A binder facing the side of a β-sheet has to cover exposed hydrocarbon while accommodating the polar groups around it. The target here, a glyoxalase/fosfomycin resistance/dioxygenase domain-containing protein from Cytophagia, poses this problem with a patch of isoleucine, valine and methionine bordered by serines, glutamines and acidic residues.

Target sequence: MNNLVSIVEIPVTNNNRAVKFYESILDIEIQSIDMQGTEMGIFPSDGQSASVVLTKGEGYEPASSGVLVHLNGGEDLEPILKKVEQFGGEILLSKTLIDEENGYFALFLDSEGNRMGLHSKK

Starting minibinder, 67 residues: SNMTPREREKQIMFNNVELILETGKEHRMKVFKKRLKKQGTSDEDAKRAYREALERAKDEIRQRLFG

In silico complex, binder last:
């Protein structure tokens, strides 16, 4: 059994702001689409991992509690985390050791107020 | 395969866009229909407009990715 998560939707209230936030902290290009009032920002995909999309529309409310998604922080989450406040987010928990085998995590609020995690091996 | 690595990346991205647009379309269409009903638009006219907008969005992304 693999790839149990197929799609992650991150609710947003301002699509342009959220796209800029995630493009900047992750150094990625997001494809923006407006589907008749539902605005979406679609993250790059490798065809293997879950699809990630920013969604603005009825029923998509940012939240600082509930389900928590940990984004892949690459080799080291610190460079990503250091950009969070610059682009409108807030650091909730700085880089923290889980243990030697499992690496590190951190927590932040994105530009929309969603609570998010980061995980890296180093 | 016959694709270059660059062409494969673009195809994967387009497939991802299609997945996202198709997965949520029934819900988004219902929301759209409800909004247009308040403006006097029939369900069938709203559904047709949504489907046409969906195809236009796919075409726009295809153009962005493949030129």
């Amino acid at each position: 059994m693999n790839n149990l998560v197929s799609i992650v939707e991150i609710p947003v209230t301002n699509n342009n702001r959220a796209v800029k936030f995630y493009e900047s902290i992750l150094d990625i290009e997001i494809q923006s689409i407006d589907m008749q009032g539902t605005e979406m920002g679609i993250f790059p995909s490798d065809g293997q991992s879950a699809s990630v999309v920013l969604t603005k529309g009825e029923g998509y409310e940012p939240a600082s509690s509930g389900v928590l998604v940990h984004l892949n922080g690459g080799e080291d989450l610190e460079p990503i985390l250091k950009k969070v406040e610059q682009f409108g987010g807030e650091i909730l928990l700085s880089k923290t050791l889980i243990d030697e085998e499992n690496g590190y995590f951190a927590l932040f609020l994105d530009s929309e107020g969603n609570r998010m995690g980061l995980h890296s091996k180093k | 395969s016959n694709m270059t690595p660059r062409e494969r990346e673009k195809q994967i991205m387009f497939n991802n866009v299609e997945l996202i647009l198709e997965t949520g379309k029934e819900h988004r269409m219902k929301v759209f229909k409800k909004r247009l009903k308040k403006q006097g638009t029939s369900d069938e006219d709203a559904k047709r407009a949504y489907r046409e907008a969906l195809e236009r969005a796919k075409d726009e992304i295809r153009q962005r990715l493949f030129g």

All structures and binding effects below are model predictions, and experiments might show otherwise.

The binder's first helix lays Met13, Val17, Ile20 and Leu21 across a surface that includes target Ile7, Ile33, Met40, Ile42 and Val53. Its second helix follows the target from Gln31 to Gln36. Each mutant is compared with the parent sequence, meaning the best design so far.

## Mutant 1: A53L

A53L increases predicted affinity. In the second helix, alanine reaches only target Gln36, whereas leucine also meets Met35, probably burying more of that nonpolar side chain. Elsewhere, binder Lys34 gains a salt bridge to target Glu58. The substitution is kept.

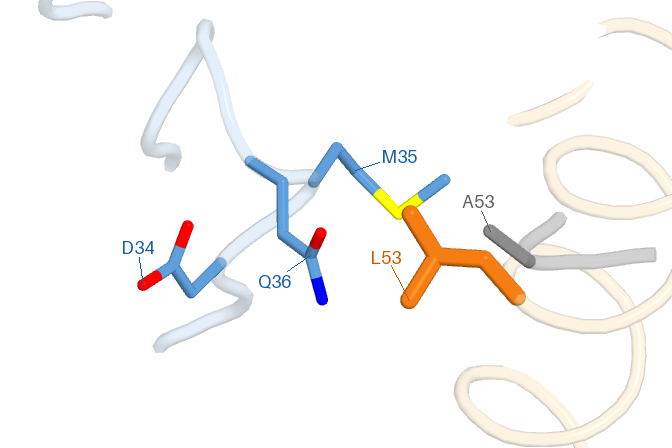
A53L beside target Met35 and Gln36, with the old side chain gray, the new one orange and target residues blue. The close-ups each come from a single predicted structure, whose polar contacts are dashed; the description keeps to bonds found in a majority of the models.

## Mutant 2: M13Q+N16M

M13Q+N16M is predicted to be damaging. In the parent sequence, Met13 lies against target Gln31, Ile42, Phe43 and Pro44, and Asn16 hydrogen-bonds to target Ser51. The mutant cannot be placed reliably, so a polarity mismatch at either site is only a guess.

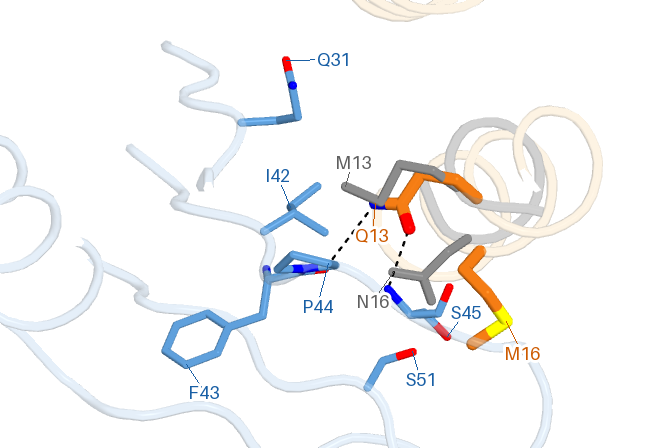
M13Q+N16M near target Gln31, Ile42, Ser45 and Ser51.

## Mutant 3: N15D+R28M

N15D+R28M leaves predicted affinity about the same. Binder position 15 has no lasting contact in either form. Met28 keeps the arginine's contacts with target Thr38 and Met40 and adds Met35, suggesting that charge is dispensable here. Neither substitution is kept.

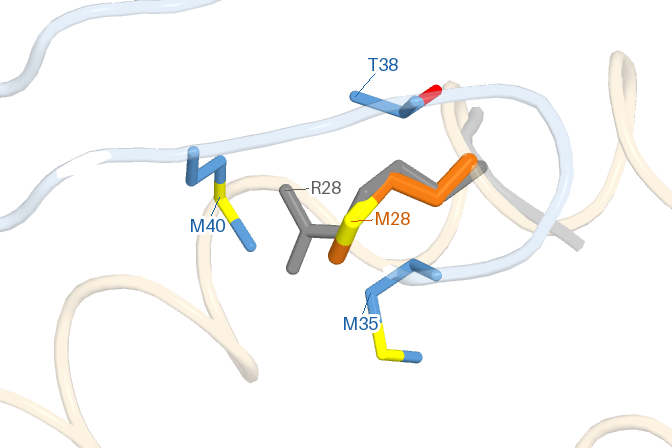
R28M among target Met35, Thr38 and Met40.

## Mutant 4: M13Y+R28L+L54I

M13Y+R28L+L54I is inferior by the score. The replaced residues touch three separate spots, around target Ile42, Met40 and Met35 respectively. With no dependable structure for the mutant, the loss cannot be traced to any one of them.

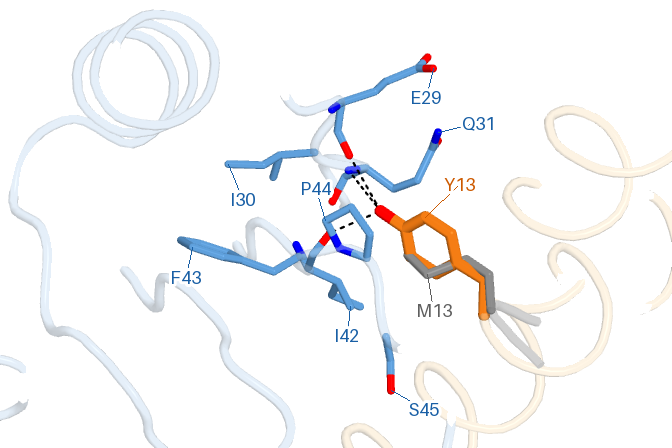
M13Y near target Gln31, Ile42, Phe43 and Pro44.

## Mutant 5: N16S+H27Y+R64Q

Predicted affinity decreases with N16S+H27Y+R64Q. Binder Ser16 retains the hydrogen bond to target Ser51, and Tyr27 adds one to the backbone of target Glu58. The shorter Gln64, however, loses arginine's bonds to target Gln31 and the Ser32 backbone, which may outweigh that gain.

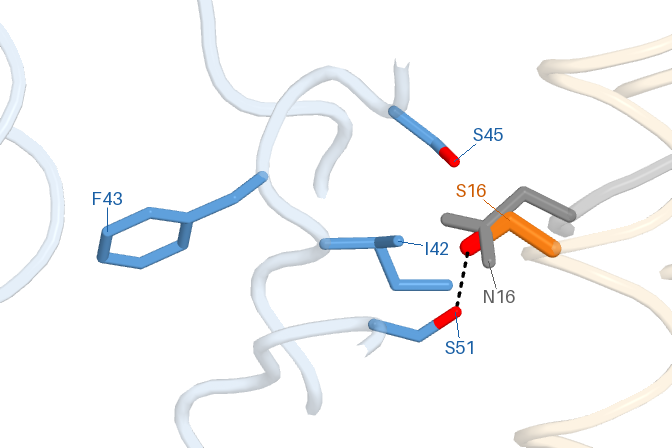
N16S beside target Phe43, Ser45 and Ser51.

## Mutant 6: R28F+I61Y

R28F+I61Y is expected to reduce affinity. Rings replace binder Arg28, which rests on target Thr38 and Met40, and Ile61, which rests on target Ile33. Crowding is plausible, but the modelled complex is too uncertain to show it.

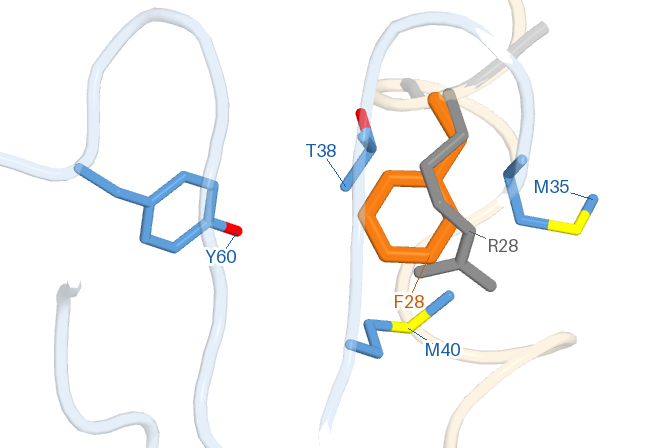
R28F near target Met35, Thr38, Met40 and Tyr60.

## Mutant 7: I12Q+H27F

I12Q+H27F is predicted to be tolerated, with no clear gain. Binder Gln12 stays against target Asp46 and adds a hydrogen bond to its backbone, while Phe27, like histidine, only grazes the target. The new bond may merely replace one to water. The parent sequence stands.

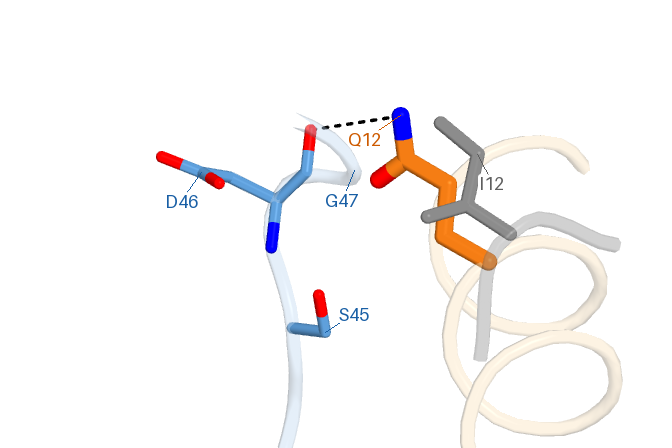
I12Q beside target Ser45, Asp46 and Gly47.

## Mutant 8: V17I+L53S

With V17I+L53S, predicted affinity is lower. Binder Ile17 touches target Ile42 as valine does, but nearby Met13 loses most of its packing. Ser53 gives up leucine's contact with target Met35. Either disturbance could account for the decline.

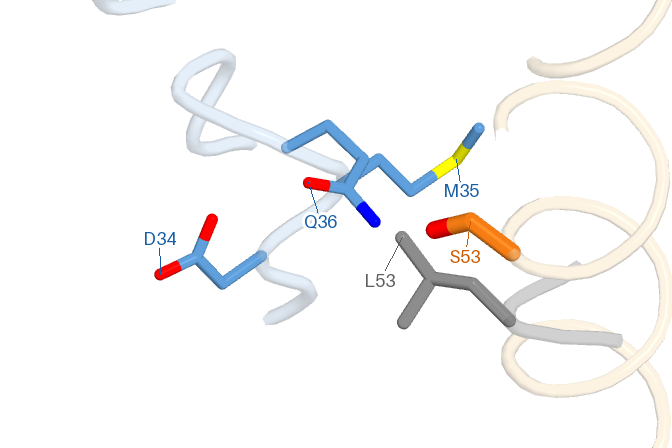
L53S beside target Asp34, Met35 and Gln36.

## Mutant 9: M13F+F32L

M13F+F32L decreases predicted affinity. The pair enlarges the binder residue over target Ile42 and shrinks the one against target Gln36. No trustworthy binding arrangement emerges, so contacts cannot say which is responsible.

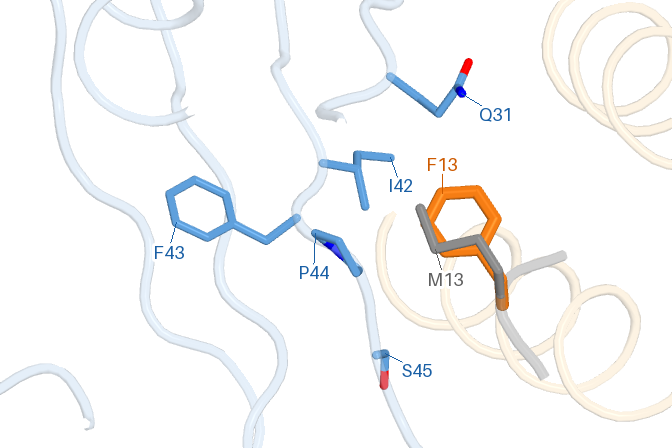
M13F near target Gln31, Ile42, Phe43 and Pro44.

## Mutant 10: L19F+G24K

L19F+G24K is expected to enhance affinity. Binder Leu19 only brushes target Ser51, whereas Phe19 settles on target Ile7. Where glycine offers no side chain, Lys24 forms a salt bridge with target Glu9 and a hydrogen bond with Tyr60. Both may help, although binder Lys34 loses its bridge to target Glu58. This becomes the parent sequence.

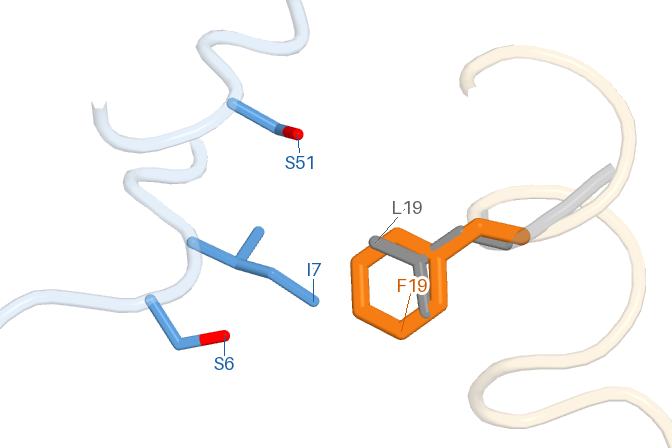
L19F beside target Ser6, Ile7 and Ser51.

## Mutant 11: F32M+R35K

By the score, F32M+R35K is inferior. Binder Phe32 and Arg35 both press on target Gln36, and the arginine also bonds to its backbone and touches Gly37. Their replacements scarcely reach Gln36, so these conservative changes appear to loosen the hold on this loop.

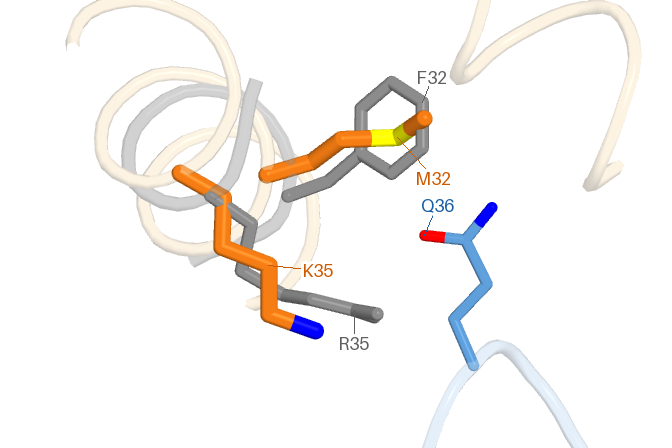
F32M+R35K at target Gln36, with the old binder laid onto the new pose.

## Mutant 12: R28L+K34R

Predicted affinity is far higher with R28L+K34R, and both are carried forward. Binder Leu28 adds target Met35 to the existing Thr38 and Met40 contacts, while Arg34 makes the salt bridge to target Glu58 that Lys34 lacks. Binder Lys24 also gains packing on target Glu9 and Met40. Leucine plausibly suits the two methionines, but mutant 3 reaches the same residues without benefit, so that contact alone is an incomplete explanation.

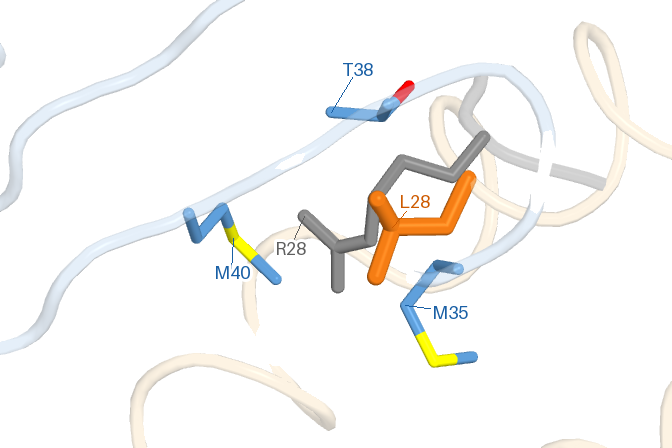
R28L among target Met35, Thr38 and Met40.

## Mutant 13: M13H+K24G+R34K

M13H+K24G+R34K is predicted to be damaging. Binder His13 gains a hydrogen bond to the backbone of target Phe43 but leaves Ile42. The two reversions remove the salt bridges to target Glu9 and Glu58 and the bond to Tyr60, a likely part of the cost.

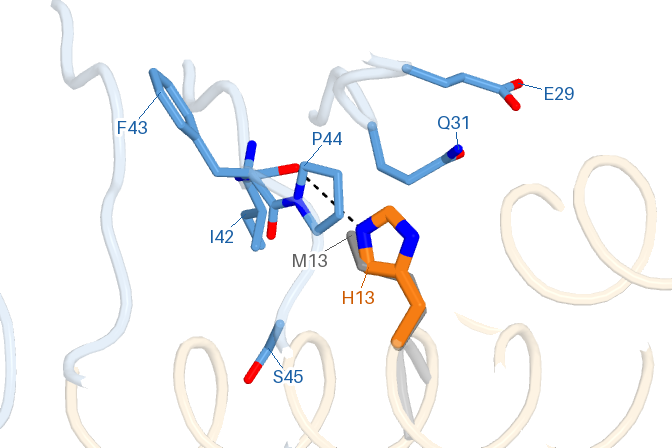
M13H near target Gln31, Ile42, Phe43 and Pro44.

## Mutant 14: M13F+L36K+I61V

M13F+L36K+I61V is superior by the score and becomes the parent sequence. Binder Phe13 keeps all of methionine's partners, and Lys36 newly skims target Gln36. Val61 retains target Ile33 and, along with binder Leu65, gains target Gln31, perhaps seating the second helix more closely. Credit cannot be divided, but Phe13 evidently fits here, so mutant 9 may reflect F32L or its different background.

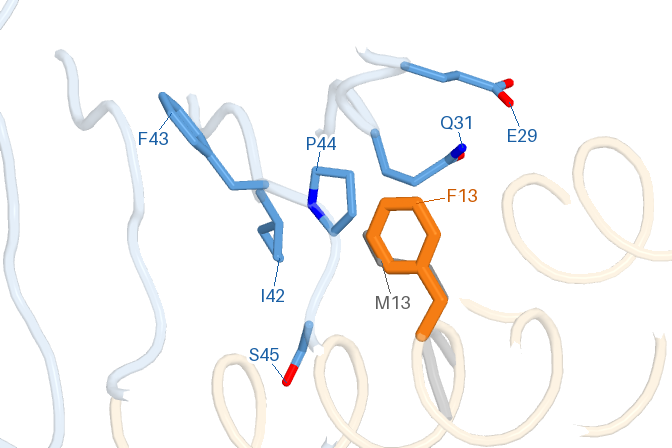
M13F beside target Glu29, Gln31, Ile42 and Pro44.

## Mutant 15: L28S+V61H

Predicted affinity decreases sharply with L28S+V61H. Polar residues replace the binder's hydrocarbon against target Met35 and Met40 at one site and Ile33 at the other. Lost hydrophobic burial is a reasonable inference, although the mutant has no reliable placement to inspect.

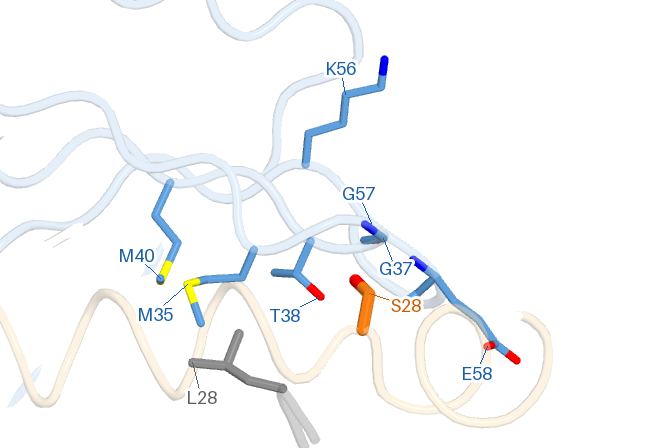
L28S near target Met35, Thr38 and Met40, with the mutant laid onto the earlier design's pose.

## Mutant 16: N16M+V17I+L53S

N16M+V17I+L53S is expected to reduce affinity greatly. Binder Met16 touches target Ser45 and Gly47 but forfeits the hydrogen bond to Ser51. Ile17 keeps valine's partners, while Ser53 leaves target Gln36 and hardly meets Met35. The drop exceeds that of V17I+L53S in mutant 8, hinting that Asn16 matters, though the parent sequences differ.

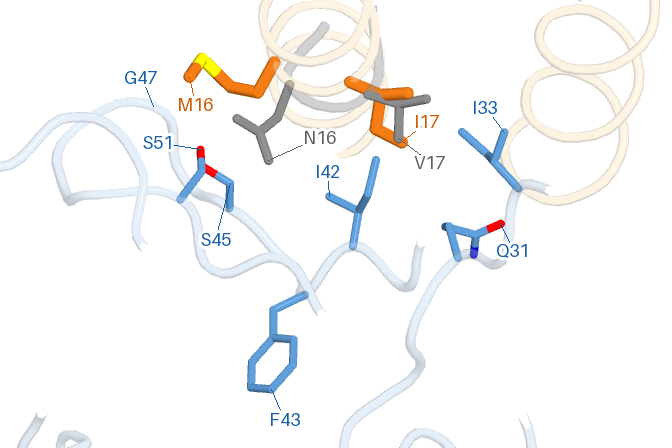
N16M+V17I near target Gln31, Ile42, Ser45 and Ser51.

## Mutant 17: H27R+V61N

H27R+V61N is far inferior by the score. Binder position 27 remains at the fringe. Asn61 hydrogen-bonds to target Gln31 but abandons Ile33, and binder Arg64 loses its bond to the target Ser32 backbone. The new polar contact seems a poor exchange for these.

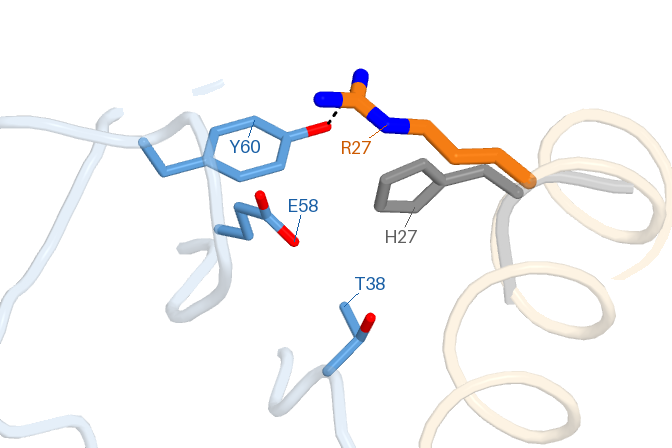
H27R near target Thr38, Glu58 and Tyr60.

## Mutant 18: F13S+I20F+K36Y

F13S+I20F+K36Y is predicted to be severely damaging. Binder Ser13 surrenders the ring's broad packing, and Tyr36 finds no steady partner. Phe20 adds target Glu9 and Met40 to its contacts, but binder Lys24 loses packing on that glutamate. A gap at position 13 and crowding at 20 could both contribute.

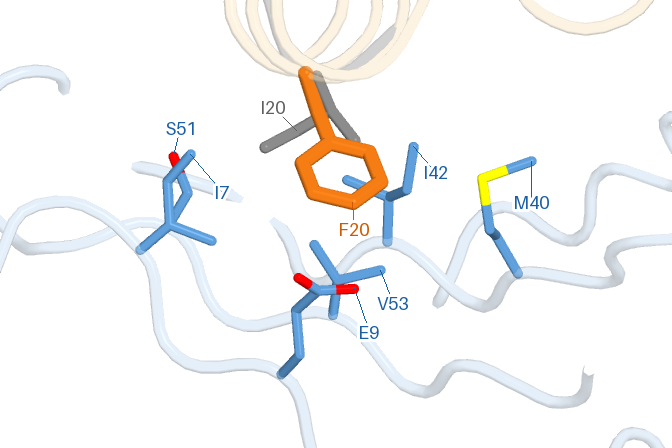
I20F among target Ile7, Glu9, Met40, Ile42 and Val53.

## What the target wants

The best design is mutant 14, which carries M13F+L19F+G24K+R28L+K34R+L36K+A53L+I61V and has far higher predicted affinity than the start.

Final sequence: SNMTPREREKQIFFNNVEFILETKKEHLMKVFKRRKKKQGTSDEDAKRAYRELLERAKDEVRQRLFG

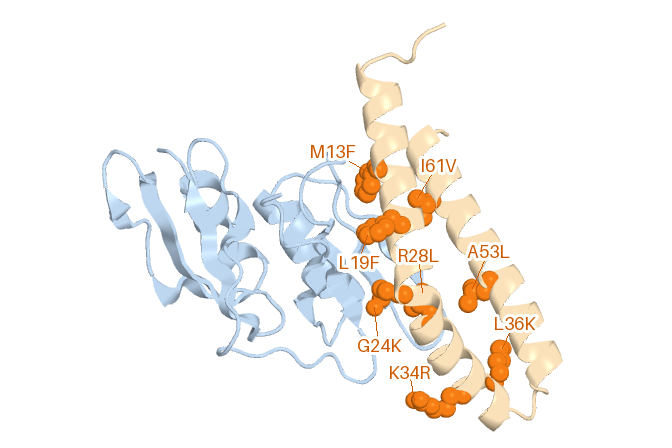
The final complex, with the target pale blue, the binder pale orange and side chains that differ from the start as orange spheres.

The predictions favor a continuous nonpolar face, though most evidence comes from combined substitutions. Binder Phe13, Val17, Phe19 and Ile20 cover the region around target Ile7 and Ile42. Leucines at binder positions 21, 28, 53 and 54 surround target Met35, with only Leu53 tested alone, and a compact aliphatic residue at 61 covers target Ile33.

Around this face, the predictions favor matched polar groups: binder Lys24 and Arg34 for target Glu9 and Glu58, Asn16 for target Ser51, and Arg64 for target Gln31 and Ser32. Binder Phe32 and Arg35 are best left against the target's Gln36 loop.

They disfavor mutants that put polar residues at binder positions 13, 53 or 61, serine at 28, methionine at 16, or bulky rings at 20, 28 or 61. Extra hydrogen bonds bring no predicted gain in mutants that also give up nonpolar packing.